# Substitutions in a minibinder against a DUF86 domain-containing protein

The surface covered by the binder was a largely helical face of a DUF86 domain-containing protein from Bacteroidia, with hydrophobic side chains set among charged ones. The 67-residue minibinder met it with two helices. All structures and outcomes were computed rather than measured, so every statement about binding is a prediction drawn from a modelled interface.

Target sequence: MFDTELALDTLSQIKDTLSMIMARTSHIHKVDDFYMNESGMILLDSVCMKLVAVGEAIKNLDKITNKELLLKYPAVNWKDIKGMRDIIVHHYFDIDASVILYSLQKEVPDLYSTICVMLRDLSR

Starting binder: DLEEYSKLLREAFQLVVKFLKAIDEDDDDDDDEEAEELKSLFFEMVNSDVSVELLERFIERAKEVLQ

Here is the predicted structure of the unmutated complex.
């Protein structure tokens, strides 16, 4: 049995961060959209930082839940999510924005939905 | 000033990267209070709109910890 209150707090943090990412990137549909002006390049850096924070928070959640909670939600590839954090941290100076765009389009929405389901499940 | 904000954000992110790389390489450290404090500041910075004040606070503390 794990600290449910701490797990709920961590899930809420992840949800809020993902919500901000999605709200800020609704106009990004292709790599070039990041590079059109200074605002786009600032957005890329901000999104990278927030994705790293999401990855760190998911690692914390896994520790809090004794590595048992995430396994119940296999719709998300948790290895790929943790891998995204590692790619950004270890390849920041030459990060490929296409990798970030893929995450925004394919991983972030599904992760957000799953985090919301987890919150509802644990709140019962 | 957009250009000044961009500079601060990039500096902060470079320090985040440096910090997390150091943690990854020192995997059995543990309970370093300075590292936990810095990680907490990182989350605080990211979990809201990233203000200039939060960027400056993180940069200042990160430079002290990582030096």
């Amino acid at each position: 049995m794990f600290d449910t209150e701490l797990a709920l707090d961590t899930l809420s943090q992840i949800k809020d961060t993902l919500s901000m990412i999605m709200a800020r990137t609704s106009h990004i549909h292709k790599v070039d959209d990041f590079y059109m002006n200074e605002s786009g390049m600032i957005l890329l850096d901000s999104v990278c930082m927030k994705l790293v924070a999401v990855g760190e928070a998911i690692k914390n959640l896994d520790k809090i839940t004794n590595k048992e909670l995430l396994l119940k939600y296999p719709a998300v590839n948790w290895k790929d999510i943790k891998g995204m954090r590692d790619i950004i941290v270890h390849h920041y100076f030459d990060i490929d924005a296409s990798v970030i765009l893929y995450s925004l389009q394919k991983e972030v929405p599904d992760l957000y939905s799953t985090i919301c389901v987890m919150l509802r499940d644990l709140s019962r | 000033d957009l250009e000044e904000y961009s500079k601060l954000l990039r500096e902060a992110f470079q320090l985040v990267v440096k910090f997390l790389k150091a943690i990854d390489e020192d995997d059995d450290d543990d309970d370093d209070e300075e590292a936990e404090e810095l990680k907490s500041l990182f989350f605080e910075m990211v979990n809201s709109d990233v203000s200039v004040e939060l960027l400056e606070r993180f940069i200042e503390r990160a430079k002290e910890v990582l030096q």

Each mutant was made from, and compared with, the reference, meaning the best design up to that point. Substitutions always refer to the binder.

## 1. F43->V

F43, in the second helix, lay against target Q13, A53, E56 and A57. Predicted binding was weaker with valine, and the starting design remained the reference. V43 only grazed target Q13, probably because it was too short to cover the shallow surface formed by the two alanines.

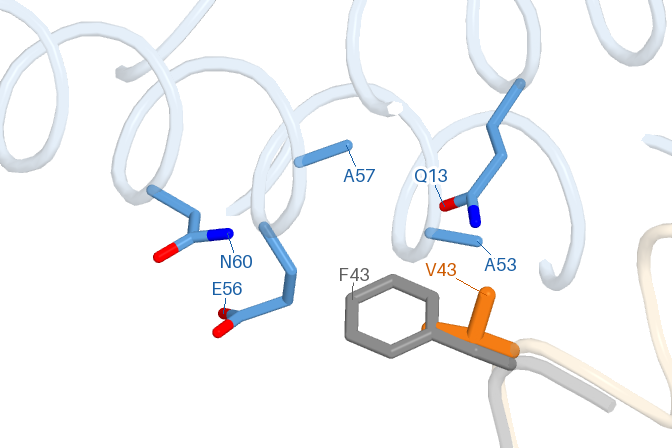
F43->V near target Q13, A53, E56, A57 and N60, with the old side chain gray, the new one orange and target residues blue. The close-ups each come from a single predicted structure, whose polar contacts are dashed; the text goes by what most predictions agree on, which may be fewer bonds.

## 2. K21->L and S48->I

K21, in the first helix, rested on target V89 and H90, while S48, in the second, brushed target M20 and K50. The calculation disfavored the pair. L21 kept the lysine's partners, and I48 made no lasting contact. Binder L20 reached target R85, but hydrogen bonds were lost from binder D24 to target H90 and from the binder V46 backbone to target K50. These losses may explain the result, though neither substitution was tested alone.

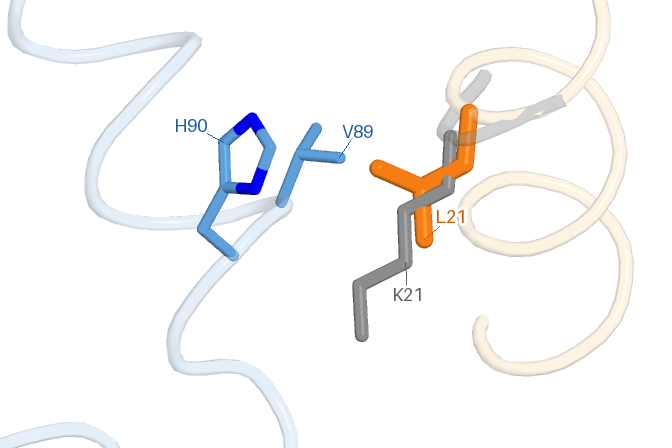
K21->L beside target V89 and H90.

## 3. L2->Q and N47->S

L2, at the start of the first helix, contacted target E38 and I42. N47, in the second, skimmed target Q13, T17 and M20. The combination was predicted to be harmless but brought no gain. Q2 kept the leucine's contacts, S47 just reached target M20, and binder R10 gained a hydrogen bond to target Y92. Both positions appeared peripheral.

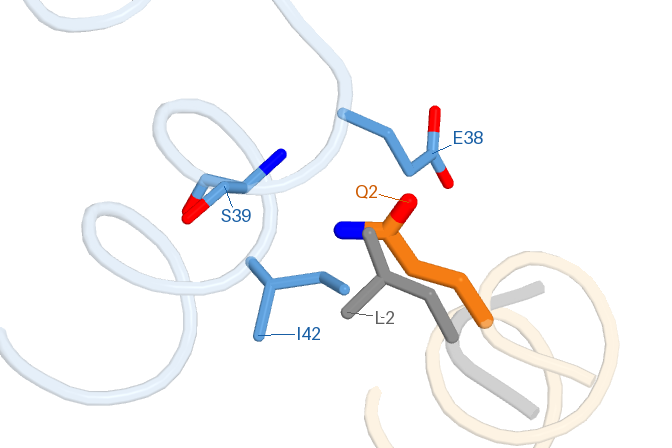
L2->Q beside target E38, S39 and I42.

## 4. Q14->N and F42->I

Q14, in the first helix, leaned on target Y92 and F93, and F42, in the second, covered target M49, V52 and A53. This mutant was predicted to bind more weakly. N14 hardly reached the aromatic pair, and binder I42 retained only a faint contact with target A53. Both replacements were smaller, so lost packing was the likely cause, at either site or both.

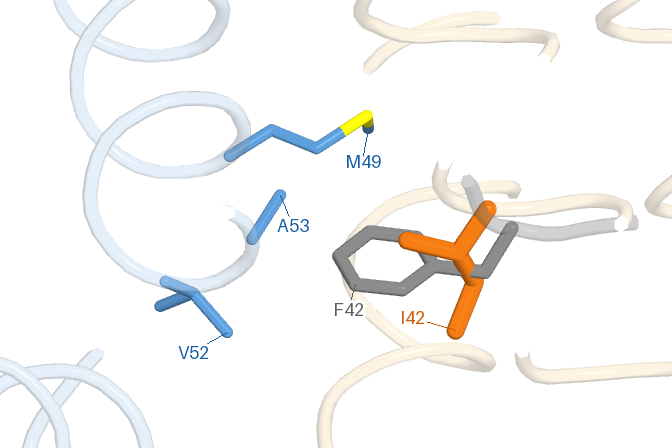
F42->I with target M49, V52 and A53.

## 5. F13->L and K21->R

Binder F13 sat midway along the first helix, among target D45, C48, M49, I88 and Y92. K21 lay over target V89 and H90. Predicted affinity was higher, and both substitutions entered the reference.

L13 kept target D45, M49 and Y92 but released C48 and I88. R21 retained the lysine's contacts, reached target F93 and hydrogen-bonded to the backbone of V89. Binder R10 also settled against target Y92 and formed a hydrogen bond with it. Arginine's flat guanidinium group suits a site with both rings and backbone carbonyls, and leucine may have eased crowding near the tyrosine, but the contributions could not be separated.

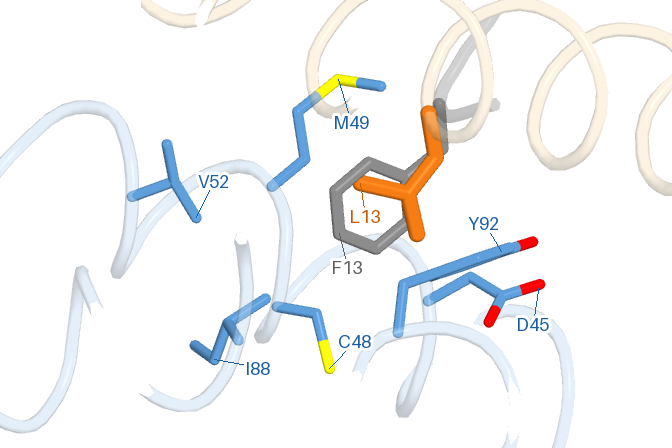
F13->L among target D45, C48, M49, V52, I88 and Y92.

## 6. V50->D

V50, in the loop after the second helix, made only a glancing contact with target K50. Aspartate was predicted to be helpful and was carried forward with L13 and R21. D50 formed a salt bridge with target K50 and a hydrogen bond with target S46. Around target M49, binder V16 made contact as L9 and V46 withdrew. The gain probably came from giving the lysine and serine a charged partner in place of a poorly used hydrophobic group.

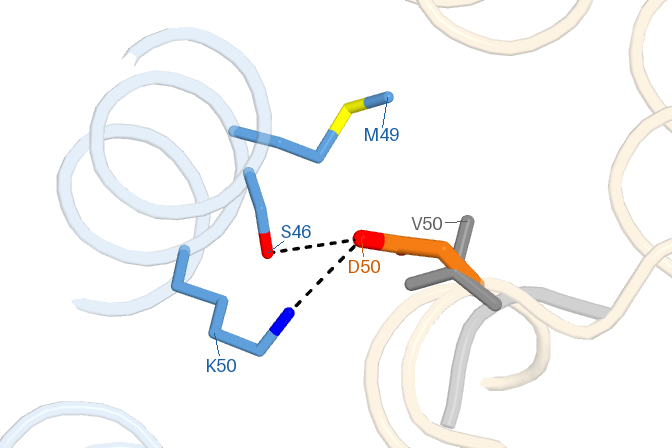
V50->D with target S46, M49 and K50.

## 7. Q14->L and N47->K

In the updated reference, Q14 rested on target F93, and N47 lightly touched target Q13, T17 and M20. Predicted binding was about the same, so neither substitution was kept. L14 contacted both target Y92 and F93, whereas K47 only brushed target M20. Binder V17 left target Y92, binder V46 left target K50, and binder D50 lost its hydrogen bond to target S46. Gains and losses may have cancelled.

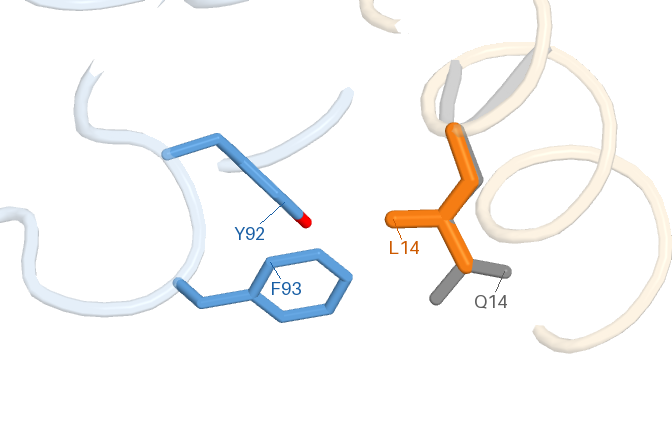
Q14->L beside target Y92 and F93.

## 8. F43->Y and M45->F

In the second helix, F43 spanned target Q13, A53, E56 and A57, and M45 met target M49. The double mutant had lower predicted affinity. Y43 lost target A57, while F45 stayed on M49. Hydrogen bonds appeared from binder N47 to target T17 and from the binder V46 backbone to target K50, but the one from binder R10 to target Y92 disappeared. Packing also shifted around target M49 and was lost between binder D49 and target M20. The added hydroxyl, the new ring, or both may have unsettled a close fit.

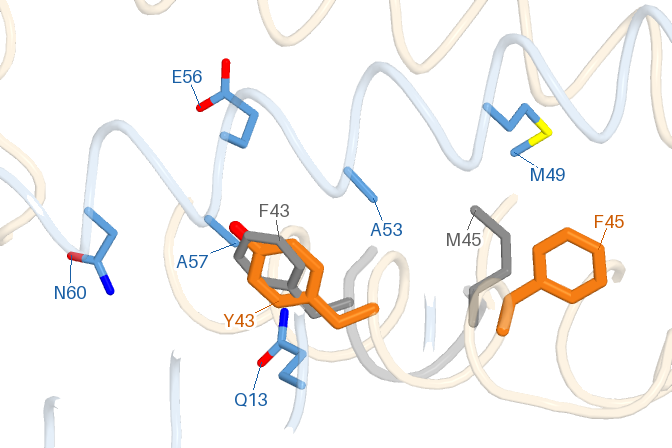
F43->Y and M45->F with target Q13, M49, A53, E56, A57 and N60.

## 9. V17->L

V17, in the first helix, contacted target V89 and Y92. The calculation showed no preference for leucine, and the reference stood. L17 additionally reached target I88, but binder R21 lost the hydrogen bond it made in the reference to the backbone of target H90. Extra packing may have been offset by that loss.

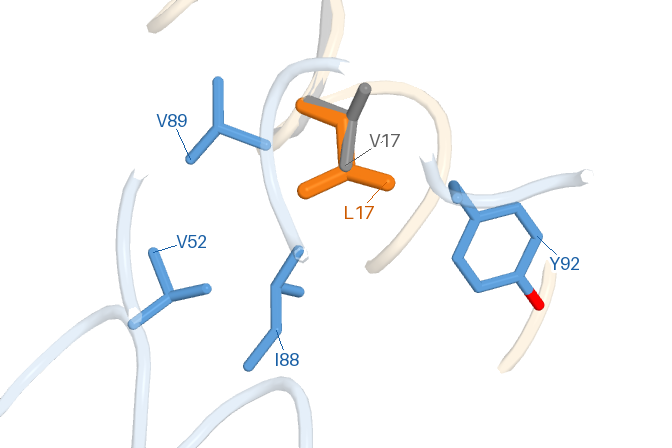
V17->L with target V52, I88, V89 and Y92.

## 10. S6->G and K39->M

S6, early in the first helix, hydrogen-bonded to target E38 and touched target I42. K39, in the second, grazed target E56. Predicted affinity hardly moved, and the pair was set aside. G6 lost the hydrogen bond and most contact with target I42, M39 remained marginal, and binder L2 picked up target S39. The serine's bond seemed dispensable, perhaps because water competes well at an interface edge.

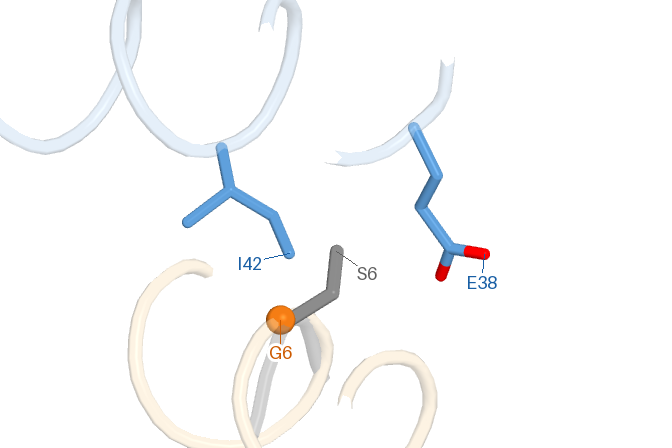
S6->G beside target E38 and I42.

## 11. D1->S

The N-terminal D1 had no persistent contact with the target. Serine left predicted binding essentially unchanged and was not adopted. S1 also stayed clear of the target, which probably explains why removing the charge mattered so little.

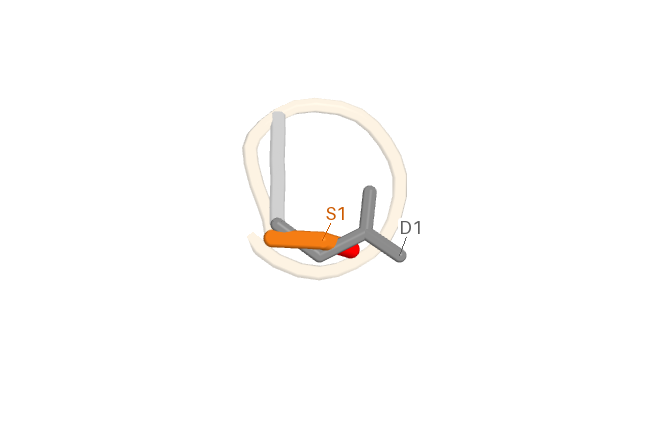
D1->S, with no target residue close enough to be drawn.

## 12. V17->L and D30->E

V17 lay against target V89 and Y92, while D30, in the loop between the first two helices, made no stable contact. The mutant was predicted to bind about as tightly as the reference, which was retained. L17 again added target I88, and binder R21 again lost its bond to the target H90 backbone. The longer E30 formed a salt bridge with target K63. Since V17->L alone had been neutral, this outlying ion pair apparently added little.

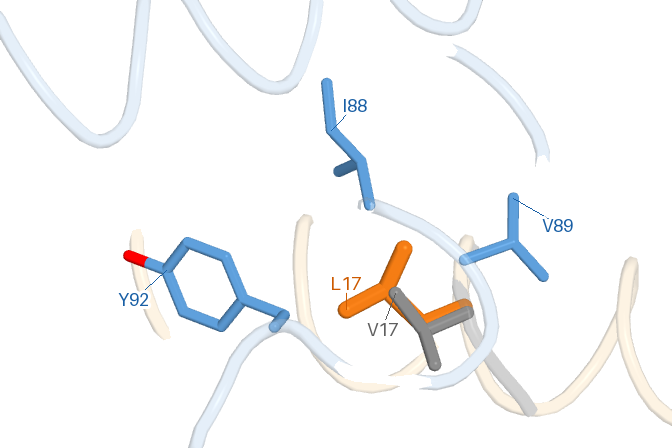
V17->L with target I88, V89 and Y92.

## 13. L2->E

L2 sat against target E38 and I42. Glutamate was predicted to be harmless, without improving on the reference. E2 kept both contacts and added target S39. Tolerance of a negative charge beside target E38 suggested an exposed site where the carboxylate could face water.

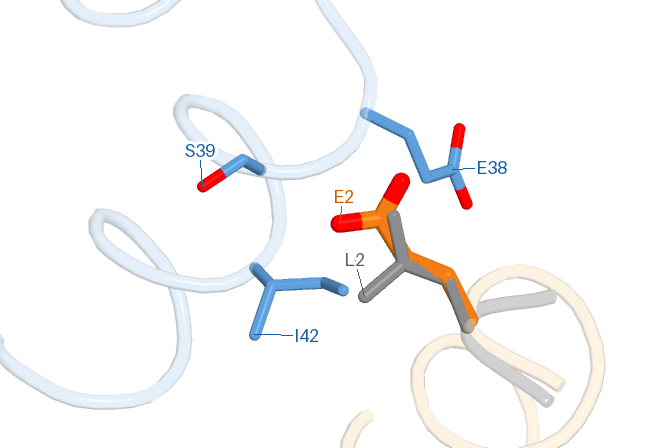
L2->E beside target E38, S39 and I42.

## 14. Q14->L

Q14 contacted target F93, and this time it was replaced alone. The calculation neither favored nor disfavored leucine, so glutamine stayed. L14 touched both target Y92 and F93, while binder V17 again lost Y92. Contact with the tyrosine seemed merely to pass from one binder residue to another.

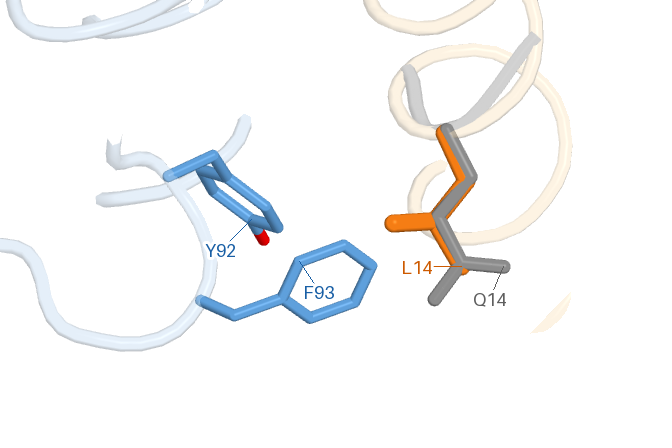
Q14->L with target Y92 and F93.

## 15. R21->Y and D49->P

R21 hydrogen-bonded to the backbone of target V89 and H90 and lay against those residues and F93. Binder D49, in the loop after the second helix, touched target M20 and formed salt bridges with target R24 and K50. Predicted binding was weaker, and the pair was discarded.

Y21 kept only target H90, and P49 only target M20. Binder D50 turned to target R24, abandoning S46 and K50. Binder L13 gained target C48, while binder F43 lost target Q13. Polar anchors had thus been disrupted at both sites, and proline may also have reshaped the loop. Either substitution could have been responsible.

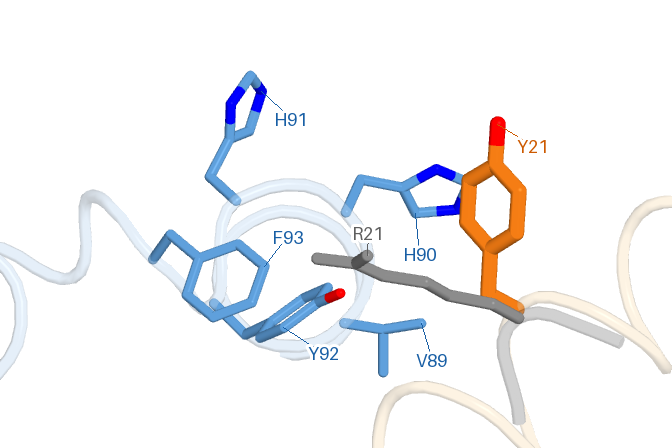
R21->Y with target V89, H90, H91, Y92 and F93.

## 16. L2->H

The leucine at position 2 touched target E38 and I42. With histidine, predicted affinity was similar, and the reference was unchanged. H2 only skimmed target E38, S39 and I42. Together with the glutamine and glutamate results, this implied that packing here contributed little.

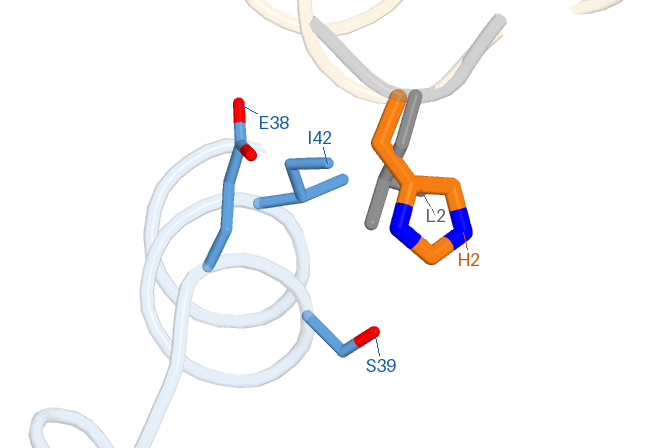
L2->H beside target E38, S39 and I42.

## 17. L9->F

L9, in the first helix, nestled against target I42, D45 and S46. Phenylalanine was predicted to be harmful and was not kept. F9 left target I42 and reached M49 while retaining D45 and S46. Binder V16 lost target M49, binder V46 regained it, and binder L2 added target S39. The rigid ring probably fitted less well than leucine and disturbed packing around the methionine.

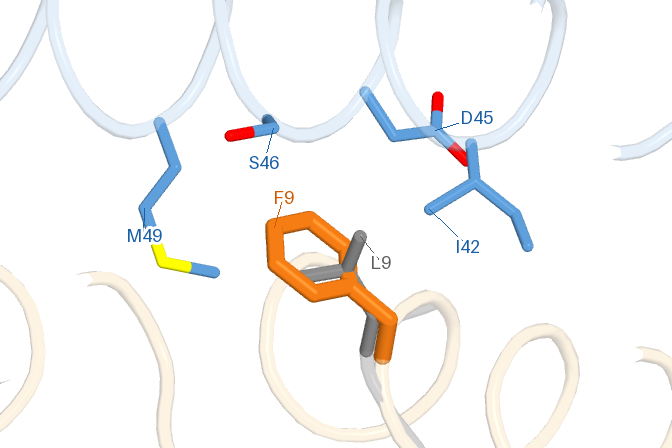
L9->F with target I42, D45, S46 and M49.

## The resulting design and the target's preferences

The best design was mutant 6, carrying F13->L, K21->R and V50->D. It was predicted to bind more tightly than the starting design, and its interface was modelled with confidence.

Final binder: DLEEYSKLLREALQLVVKFLRAIDEDDDDDDDEEAEELKSLFFEMVNSDDSVELLERFIERAKEVLQ

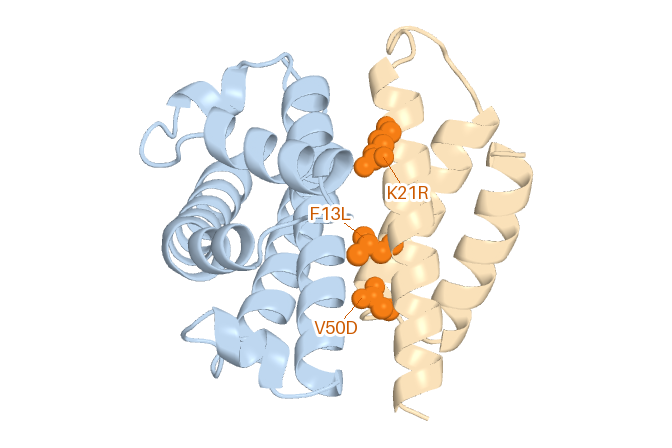
The final complex, with the target pale blue, the binder pale orange and side chains that differ from the start as orange spheres.

The predictions favored a closely fitted hydrophobic center over target M49, V52, A53 and A57. Binder F43 supplied a broad aromatic face, and L9 suited its site better than a ring. F42 and M45 also lined this center, and L13 bordered it, although all three were changed only in pairs.

Around the center, the calculation favored charged partners. The clearest case was binder D50, facing target K50 and S46, with D49 alongside engaging target R24 and K50. Binder R21, introduced together with L13, engaged the backbone of target V89 and H90. Binder R10 and D24 paired with target D45 and R85, respectively, but were never varied.

Binder positions 1, 2, 6, 30, 39 and 47 tolerated the replacements tried, and leucine at 14 or 17 brought no predicted gain. The predictions argued against shrinking F43 or enlarging L9. Less certainly, because the evidence came from pairs, they argued against shrinking F42, placing tyrosine at 43 or phenylalanine at 45, and removing the charges at 21 and 49.